Mutating an antibody Fv against a polyketide cyclase family protein

The target is a polyketide cyclase / dehydrase and lipid transport protein from Actinomycetes.

Target sequence: MSGSPPFVDEHRITVGAPRERVWAAARDYCERSLVKDRDSPLFRLLGTEPRTGFTIAAQAPGKWLELEGRHRFAQYRLHFELDDLGGGSTGLAALTYADFPGLSGRVYRLLVVGSGGHRVAVRGMLRSISRSSRVD

Starting Fv, numbered sequentially along each chain: VH: QVQLVQSGAEVKKPGASVKVSCKAFGYNFTDSSIHWVRQAPGQGLEWVGWISPSSGLTNYAQKFQGRVTMTRDTSISTAYMELSRLRSDDTAVYYCARRLQYDDDAYVLAYWGQGTMVTVSS VL: DIQMTQSPSSVSASVGDRVTIACRASQSIENRLNWYQQRPGKAPQLLIYAASTLQSGVPSRFSGSGSGTDFTLTINSLQPEDFATYYCQQSFGYPTTFGGGTKLEIK

Computed backbone of the complex, before any changes:
Amino acid sequence: MSGSPPFVDEHRITVGAPRERVWAAARDYCERSLVKDRDSPLFRLLGTEPRTGFTIAAQAPGKWLELEGRHRFAQYRLHFELDDLGGGSTGLAALTYADFPGLSGRVYRLLVVGSGGHRVAVRGMLRSISRSSRVD
Amino acid sequence: QVQLVQSGAEVKKPGASVKVSCKAFGYNFTDSSIHWVRQAPGQGLEWVGWISPSSGLTNYAQKFQGRVTMTRDTSISTAYMELSRLRSDDTAVYYCARRLQYDDDAYVLAYWGQGTMVTVSS
Amino acid sequence: DIQMTQSPSSVSASVGDRVTIACRASQSIENRLNWYQQRPGKAPQLLIYAASTLQSGVPSRFSGSGSGTDFTLTINSLQPEDFATYYCQQSFGYPTTFGGGTKLEIK
């Protein structure tokens, strides 16, 4: 791939936990919720590859984790980046990069990104990771 | 204390490229993103983009997409911005900047380099 | 892009004066408005973030207010070192954008 897909959006939250704990929670969330156990009729209809929707493309433990996938209407990357904010707090960001090829891809983008559905899903992921990092 | 030290002024002809460096001191270089902001003479500030030194991930303002490349060398705590196919309206002071620590807004730019003047003239 | 409009573009004032500078966003940016001071020949310096929070080391004569689309920077009892150009910046939307600046000159 000659470069990353185009930027879509960025969402950030502050987590009241050290970066190590936030990374562990993020890694666990991605393994449990995004990489494994996401075989659904919708994913089959979209033609997602991998079938679960995402695979882990790269990581630097404690710092960042990057997932990727593709389907009929989009090729996408989801990047989690952790910033040390000091005082035992961590900045957790989710950055989305995606291509939406052709007219059908642009319509799909409007229905998913333009509608706010993507924002809701990503912010839900961030909140789940935040809760998990503070419990243990 | 956080300090960003940039490379010296450059004079270039239209069509050339320029590469500006920004060396970081006083913090762990890979812990925070580096932003680039430019200012044409007598004009306001314009955000160019940012790079994560940890991942190498970049985000460029659309205006610069295809002409700007941001890189870093973590072994010497240095970020770079290269701008290609220079035009006279790229004449500006180019600043690197780092976000405020202790705030969740990554675009609050608390620490600035001294600036690098890039002059593009025929 | 979110357009940031500053007014006035310049203002003349005397030491001891109270000065206000306005910044208007083309859409709501909540409280994600930051203020910078730039002295001649120098890099910008952060003064205020989150509309009203003073950066460490900034004198209390500076204050910020506003939310949504309308924001104000106020300097009480102007000092000689305050003669500079002031920029607002929204950090709400992509890409982050700056106002056109307000130059504060000695009368």
């Amino acid at each position: 791939m000659s470069g990353s897909p185009p930027f879509v959006d960025e969402h950030r939250i502050t987590v009241g936990a050290p970066r190590e704990r936030v990374w562990a929670a993020a890694r666990d969330y991605c393994e449990r919720s995004l990489v494994k156990d996401r075989d659904s009729p919708l994913f089959r209809l979209l033609g997602t590859e991998p079938r679960t929707g995402f695979t882990i493309a790269a990581q630097a433990p404690g710092k960042w984790l990057e997932l990727e996938g593709r389907h009929r209407f989009a090729q996408y990357r989801l990047h989690f980046e952790l910033d040390d904010l000091g005082g035992g707090s961590t900045g957790l960001a989710a950055l989305t990069y995606a291509d939406f090829p052709g007219l059908s891809g642009r319509v799909y983008r409007l229905l998913v990104v333009g509608s706010g559905g993507h924002r809701v899903a990503v912010r839900g992921m961030l909140r789940s990771i935040s809760r998990s990092s503070r419990v243990d | 204390q956080v300090q960003l030290v940039q490379s010296g002024a450059e004079v270039k002809k239209p069509g050339a490229s320029v590469k500006v460096s920004c060396k970081a001191f006083g913090y762990n270089f890979t812990d925070s993103s580096i932003h680039w902001v430019r200012q044409a003479p007598g004009q306001g500030l314009e955000w160019v983009g940012w790079i994560s030194p940890s991942s190498g991930l970049t985000n460029y303002a659309q205006k610069f997409q295809g002409r700007v490349t941001m890189t870093r060398d973590t072994s010497i705590s240095t970020a770079y911005m290269e701008l290609s196919r220079l035009r006279s309206d790229d004449t500006a002071v180019y600043y690197c900047a780092r976000r405020l620590q202790y705030d969740d807004d990554a675009y609050v730019l608390a620490y600035w380099g001294q600036g690098t003047m890039v002059t593009v003239s025929s | 892009d979110i357009q940031m409009t500053q007014s006035p573009s310049s203002v003349s004032a005397s030491v001891g004066d109270r000065v206000t500078i306005a910044c208007r966003a083309s859409q709501s940016i909540e409280n994600r408005l930051n203020w910078y001071q730039q002295r001649p020949g120098k890099a910008p310096q952060l003064l205020i973030y989150a509309a009203s929070t003073l950066q460490s080391g900034v004198p209390s004569r500076f204050s910020g207010s506003g939310s949504g689309t309308d924001f104000t920077l106020t300097i009480n009892s102007l000092q000689p070192e305050d003669f500079a150009t002031y920029y607002c910046q929204q950090s709400f939307g992509y890409p982050t954008t700056f106002g056109g600046g307000t130059k504060l000159e000695i009368k």

All structures and binding effects described here are computed, not measured.

Say we engineer VH Ser54→Val into the binder, replacing a serine that hydrogen-bonds to target Trp64. Gain, loss, or no real change in binding?

Prediction: Loss. The variant cannot be placed reliably on the target, but valine has no hydroxyl, so the site probably prefers a polar side chain. We keep the starting design.

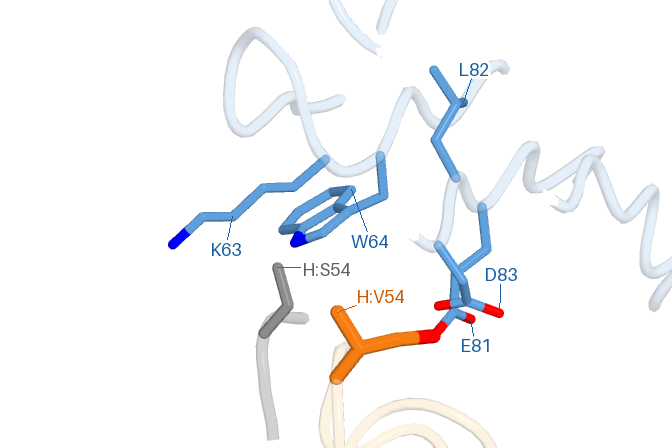
VH Ser54→Val near target Trp64, Glu81 and Asp83, with the old side chain gray, the new one orange and target residues blue. The close-ups each come from a single predicted structure, whose polar contacts are dashed; the text goes by what most predictions agree on, which may be fewer bonds.

Does the binder attach better after VH Ser52→Ile + VH Tyr102→Glu + VH Ala106→Gly + VL Tyr94→Leu? In order, the old residues hydrogen-bond to target Glu81, lie against its Leu85 and Gly86, touch its Arg12 and rest on its Phe7.

Prediction: No, it attaches less well. No dependable structure emerges. Losing a hydroxyl and two aromatic rings may matter, but no single mutation can be blamed, and none is kept.

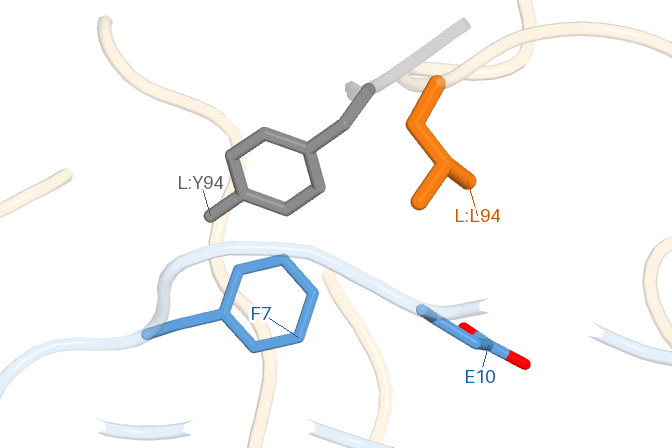
VL Tyr94→Leu with target Phe7 and Glu10.

Is VH Asp31→Gln + VH Gln101→Ile + VH Tyr102→Thr + VH Asp103→Ala likely to gain or lose affinity? The tyrosine rests on target Leu85 and Gly86, the aspartates graze target Asp83 and Leu85 respectively, and the glutamine has no lasting partner.

Prediction: Likely to lose affinity. The new contacts are uncertain. Tyrosine made the firmest contact of the four, so its removal is a plausible but unproven cause. The starting design stands.

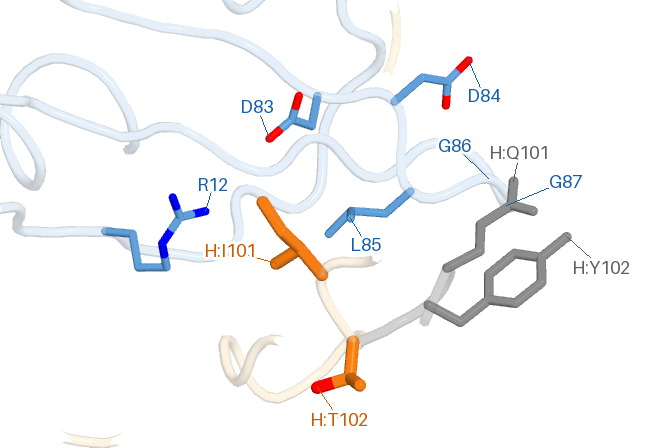
VH Tyr102→Thr + VH Gln101→Ile near target Arg12, Asp83, Leu85 and Gly86.

VL Tyr94 lies against target Phe7. Does VL Tyr94→Met retain, exceed, or fall short of the binding of the best design so far?

Prediction: Falls short of it. The binding geometry is unresolved, but a flexible methionine may match the phenylalanine less well than another ring does. Tyrosine stays.

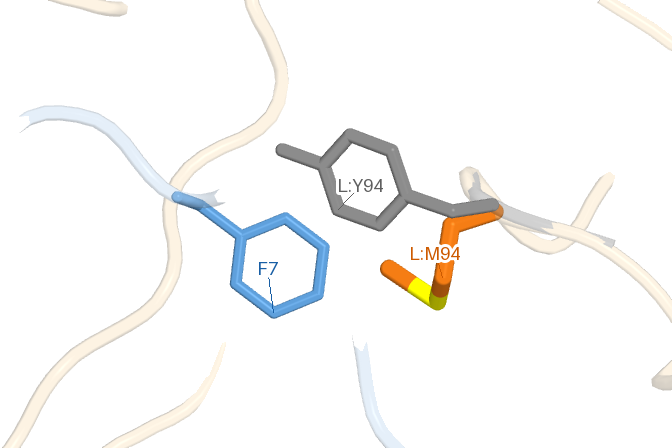
VL Tyr94→Met, laid onto the earlier design's pose, with target Phe7.

Consider VH Ser55→Leu + VH Thr58→Ile + VH Tyr102→Met + VH Tyr107→Ala. The serine touches target Trp64 and hydrogen-bonds to target Glu81, while the threonine's backbone bonds to target Tyr97. VH Tyr102 meets target Leu85 and Gly86, and VH Tyr107 leans on and hydrogen-bonds to target Glu10. Better binder, worse binder, or equivalent?

Prediction: Worse binder. Exchanging hydroxyl groups for nonpolar side chains could cost hydrogen bonds, though there is no trustworthy model to show it. All four mutations are dropped.

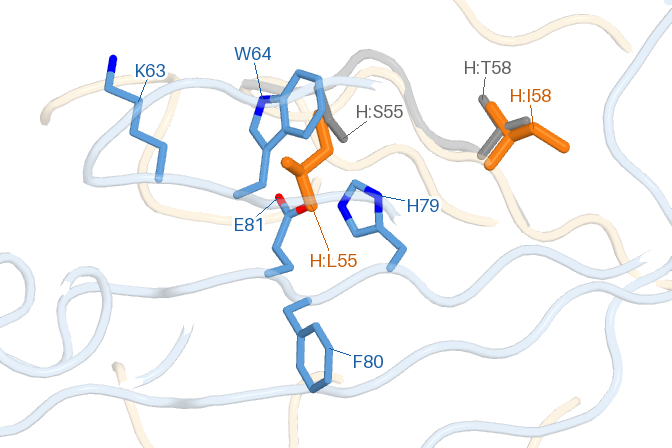
VH Ser55→Leu + VH Thr58→Ile, laid onto the earlier design's pose, near target Trp64, His79 and Glu81.

VH Asp104 only brushes target Arg12 and Thr14. Does VH Asp104→Tyr leave binding intact?

Prediction: No, it impairs binding. Such faint contacts explain little, and the variant's placement is unclear. Perhaps a small acid suits the nearby arginine better than a bulky ring. Aspartate remains.

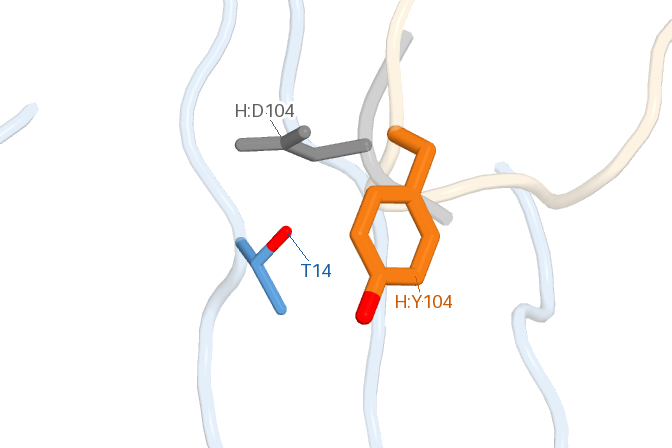
VH Asp104→Tyr, laid onto the earlier design's pose, with target Thr14.

Say we introduce VH Leu57→His, where leucine nestles against target His79, Leu95 and Tyr97. Gain, loss, or no real change?

Prediction: Loss. Where histidine would sit is uncertain, but this largely hydrophobic patch on the target's strands probably favors a nonpolar partner. We keep leucine.

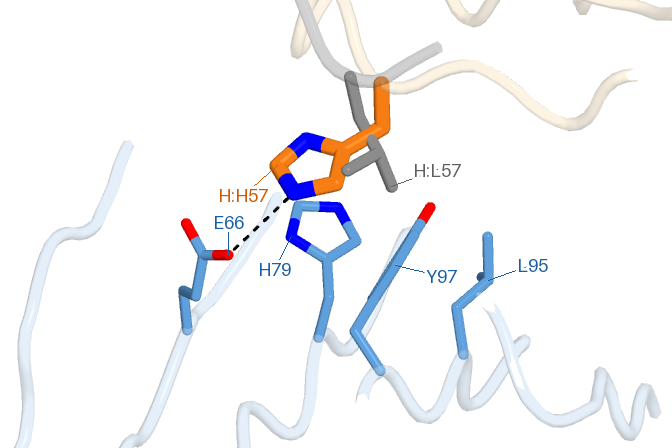
VH Leu57→His with target His79, Leu95 and Tyr97.

VH Trp50 presses against target Leu95. Can you say whether the binder attaches better after VH Trp50→Gln?

Prediction: No, it attaches less well. The model settles on no clear arrangement. Glutamine presumably cannot replace the broad nonpolar face that tryptophan offers the leucine, and the mutation is set aside.

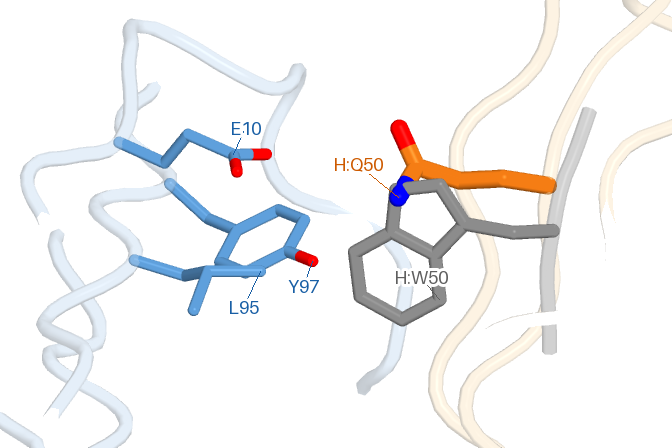
VH Trp50→Gln with target Glu10, Leu95 and Tyr97.

VH Ser33, in CDR-H1, makes no consistent contact with the target. Is VH Ser33→Leu likely to gain or lose affinity?

Prediction: Likely to gain affinity, by a large margin. Leucine only just reaches target Arg12, too little to explain the size of the effect. It may fill empty space or steady neighboring loops. This variant becomes the best design so far.

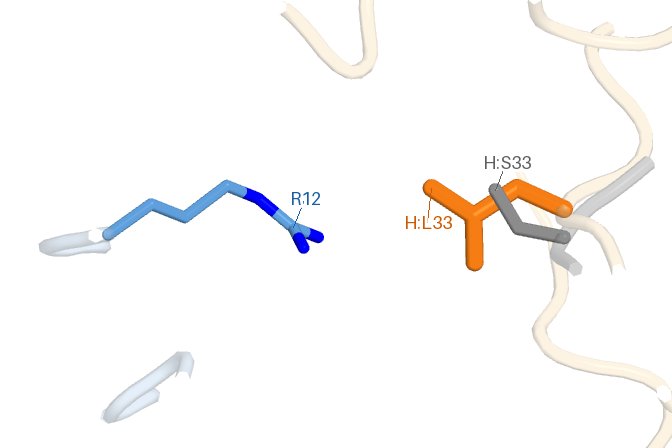
VH Ser33→Leu with target Arg12.

Does adding VH Asp31→Thr + VH Ser54→Asn + VH Tyr107→Asn + VH Val108→Gly retain, exceed, or fall short of that design's binding? There, the aspartate grazes target Arg19 and Asp83, and the serine skims target Lys63, Trp64 and Glu81. The tyrosine touches and hydrogen-bonds to target Glu10, while the valine has no regular partner.

Prediction: Exceeds it, and all four mutations are carried forward. The binder shifts on the target. VH Thr31 now rests on target Asp83 and Leu85. VH Asn54 lies against target Glu81 and Asp83, hydrogen-bonding to the latter and to the backbone of target Leu82. Neither VH Asn107 nor VH Gly108 holds a contact.

Elsewhere, VH Leu33 settles onto target Arg12 as VH Ala106 leaves it, VH Trp50 reaches target Phe7, and VH Arg99 moves its salt bridge from target Asp83 to Glu10. Removing a negative charge beside an acidic strand and adding hydrogen bonds there may both help, but this step cannot apportion the credit.

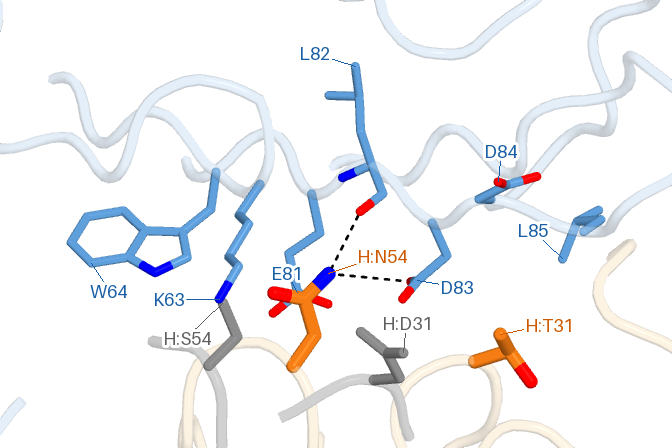
VH Ser54→Asn + VH Asp31→Thr with target Glu81, Leu82, Asp83 and Leu85.

VH Tyr102 now sits among target Arg12, Ile13, Asp83, Leu85, Gly91 and Leu92, hydrogen-bonding to that arginine and to the backbone of target Leu92 and Ala93. Does VH Tyr102→Ala give a better, worse, or equivalent binder?

Prediction: A far worse binder. Alanine keeps only target Leu85. VH Asn54 also loses its packing against target Glu81 and Asp83, and VH Asp103 its bond to the backbone of target Thr14. The tyrosine appears to be an anchor, and it stays.

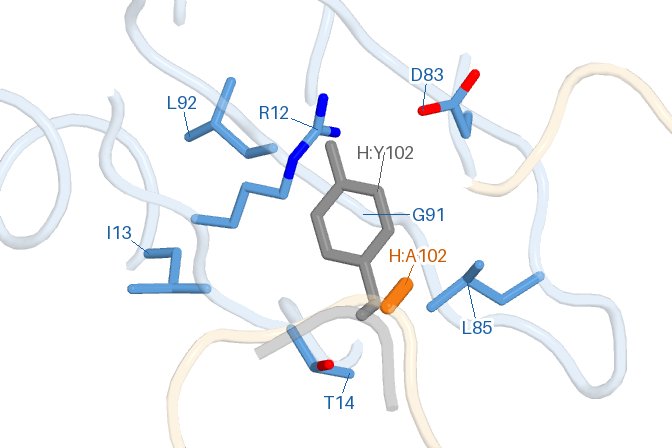
VH Tyr102→Ala with target Arg12, Ile13, Leu85 and Leu92.

Does VH Tyr102→Val, which puts a branched nonpolar side chain among those same target residues, leave binding intact?

Prediction: No, it impairs binding severely. Valine likewise touches only target Leu85, and VH Asp103 again loses its bond to the backbone of target Thr14. Hydrophobicity alone seems no substitute for tyrosine's reach and hydroxyl, so valine is not kept.

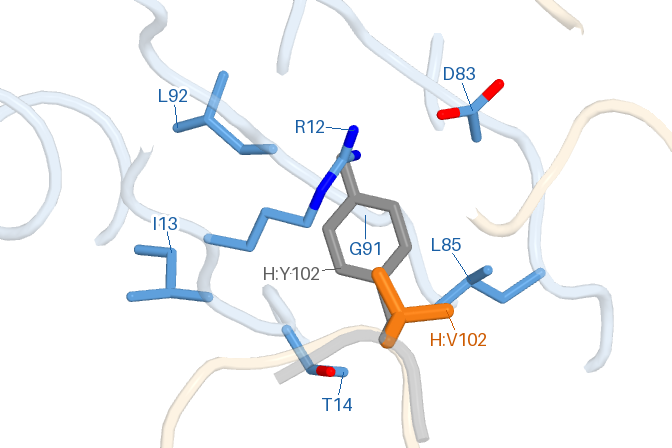
VH Tyr102→Val with target Arg12, Thr14, Leu85 and Leu92.

Say we engineer VH Thr31→Ser + VH Leu33→Met + VH Ser52→Thr + VH Arg99→Gln. In order, the old residues rest on target Asp83 and Leu85, lean on its Arg12, hydrogen-bond to its Glu81, and form a salt bridge with its Glu10 while close to the like-charged Arg12. Gain, loss, or no real change?

Prediction: A large loss. VH Met33 contacts target Glu10 and Arg12, but VH Ser31 and VH Thr52 make only glancing contacts, and VH Gln99 disengages. VH Asn28 gains a bond to the backbone of target Asp84, while VH Leu57 leaves target Tyr97 and VL Phe92 leaves target Arg119. The lost salt bridge, hydrogen bond and packing probably outweigh any relief from charge repulsion, though the mutations cannot be judged separately. None is kept.

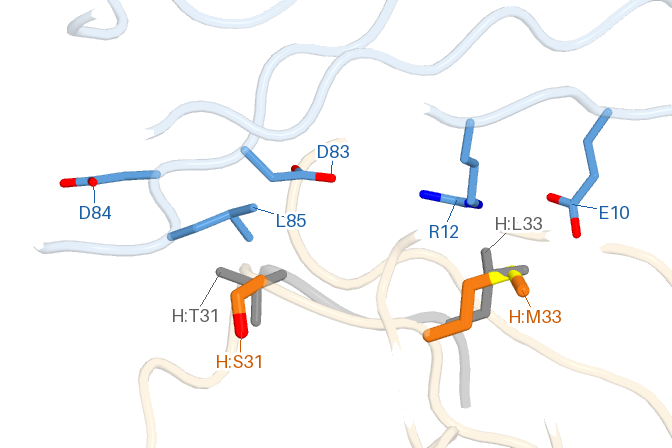
VH Thr31→Ser + VH Leu33→Met with target Glu10, Arg12, Asp83 and Leu85.

Would you say the binder attaches better after VH Leu57→Phe + VH Thr58→Ser + VH Tyr102→Asp + VL Tyr94→Phe? The leucine touches target Met1, His79, Leu95 and Tyr97, and the threonine's backbone bonds to that Tyr97. VH Tyr102 fills its site around target Arg12 and Leu92. VL Tyr94 lies against target Phe7 and Glu10, hydrogen-bonding to the latter.

Prediction: No, it attaches far less well, with no credible placement. The earlier single mutations make the loss of VH Tyr102 a likely contributor, though the others may add to it. The best design so far is unchanged.

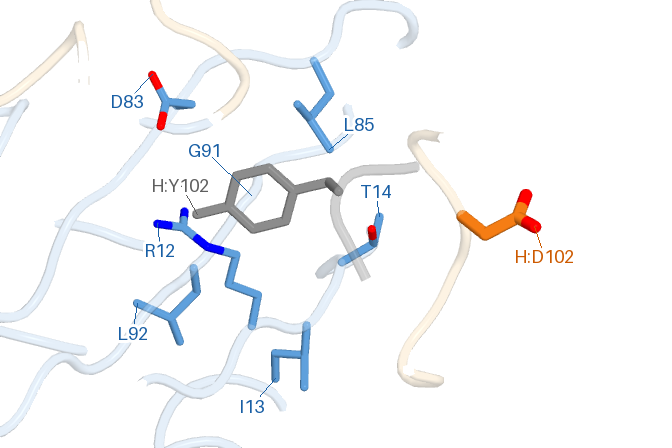
VH Tyr102→Asp, laid onto the earlier design's pose, with target Arg12, Asp83, Leu85 and Leu92.

VH Gly56, in CDR-H2, has no stable partner on the target. Is VH Gly56→Ile likely to gain or lose affinity?

Prediction: Likely to lose affinity. Isoleucine finds no partner either. VH Asp104 gains a hydrogen bond to target His11, but the backbone of VH Thr58 loses its bond to target Tyr97. Glycine may permit a loop shape that isoleucine resists, and it is retained.

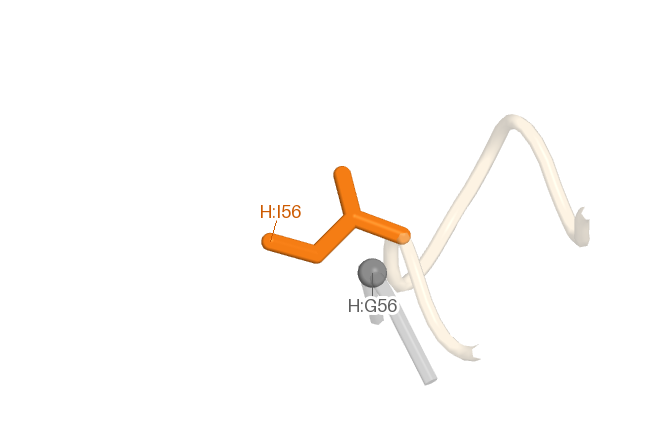
Close-up of VH Gly56→Ile.

The best design overall comes from the tenth step and carries VH Asp31→Thr + VH Ser33→Leu + VH Ser54→Asn + VH Tyr107→Asn + VH Val108→Gly. It is predicted to bind far better than the start, with moderate confidence in the modelled interface.

Final Fv: VH: QVQLVQSGAEVKKPGASVKVSCKAFGYNFTTSLIHWVRQAPGQGLEWVGWISPNSGLTNYAQKFQGRVTMTRDTSISTAYMELSRLRSDDTAVYYCARRLQYDDDANGLAYWGQGTMVTVSS VL: DIQMTQSPSSVSASVGDRVTIACRASQSIENRLNWYQQRPGKAPQLLIYAASTLQSGVPSRFSGSGSGTDFTLTINSLQPEDFATYYCQQSFGYPTTFGGGTKLEIK

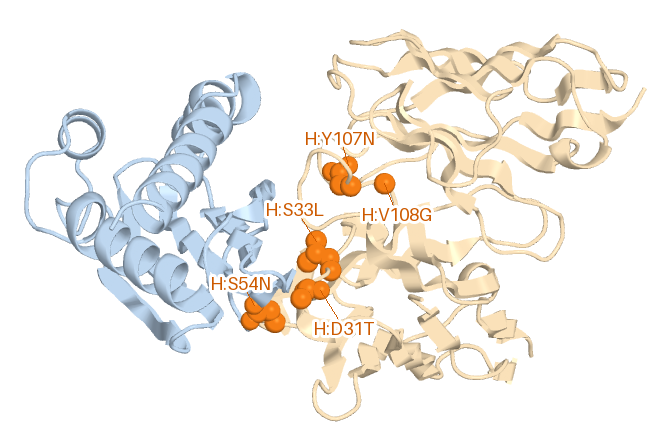
The final complex, with the target pale blue, the binder pale orange and the side chains that differ from the start as orange spheres.

So what does this target want from a binder? The predictions favor tyrosine at VH 102, combining broad packing with hydrogen bonds to the target's backbone, and leucine over serine at VH 33, beside target Arg12. They favor nonpolar or aromatic cover for target Phe7, Leu95 and Tyr97, supplied by VH Trp50, VH Leu57 and VL Tyr94.

Along the target's acidic Glu81 and Asp83, the favored design uses small, neutral, polar residues: VH Thr31, Ser52, Asn54 and Ser55. It also pairs VH Arg99 with target Glu10, VH Asp104 with target Arg123 and VL Glu30 with target Arg119, though most of these polar contributions are not tested singly. The predictions argue against shrinking VH Tyr102, making the hydrophobic contacts polar, putting valine at VH 54 or tyrosine at VH 104, and crowding the loop at VH Gly56.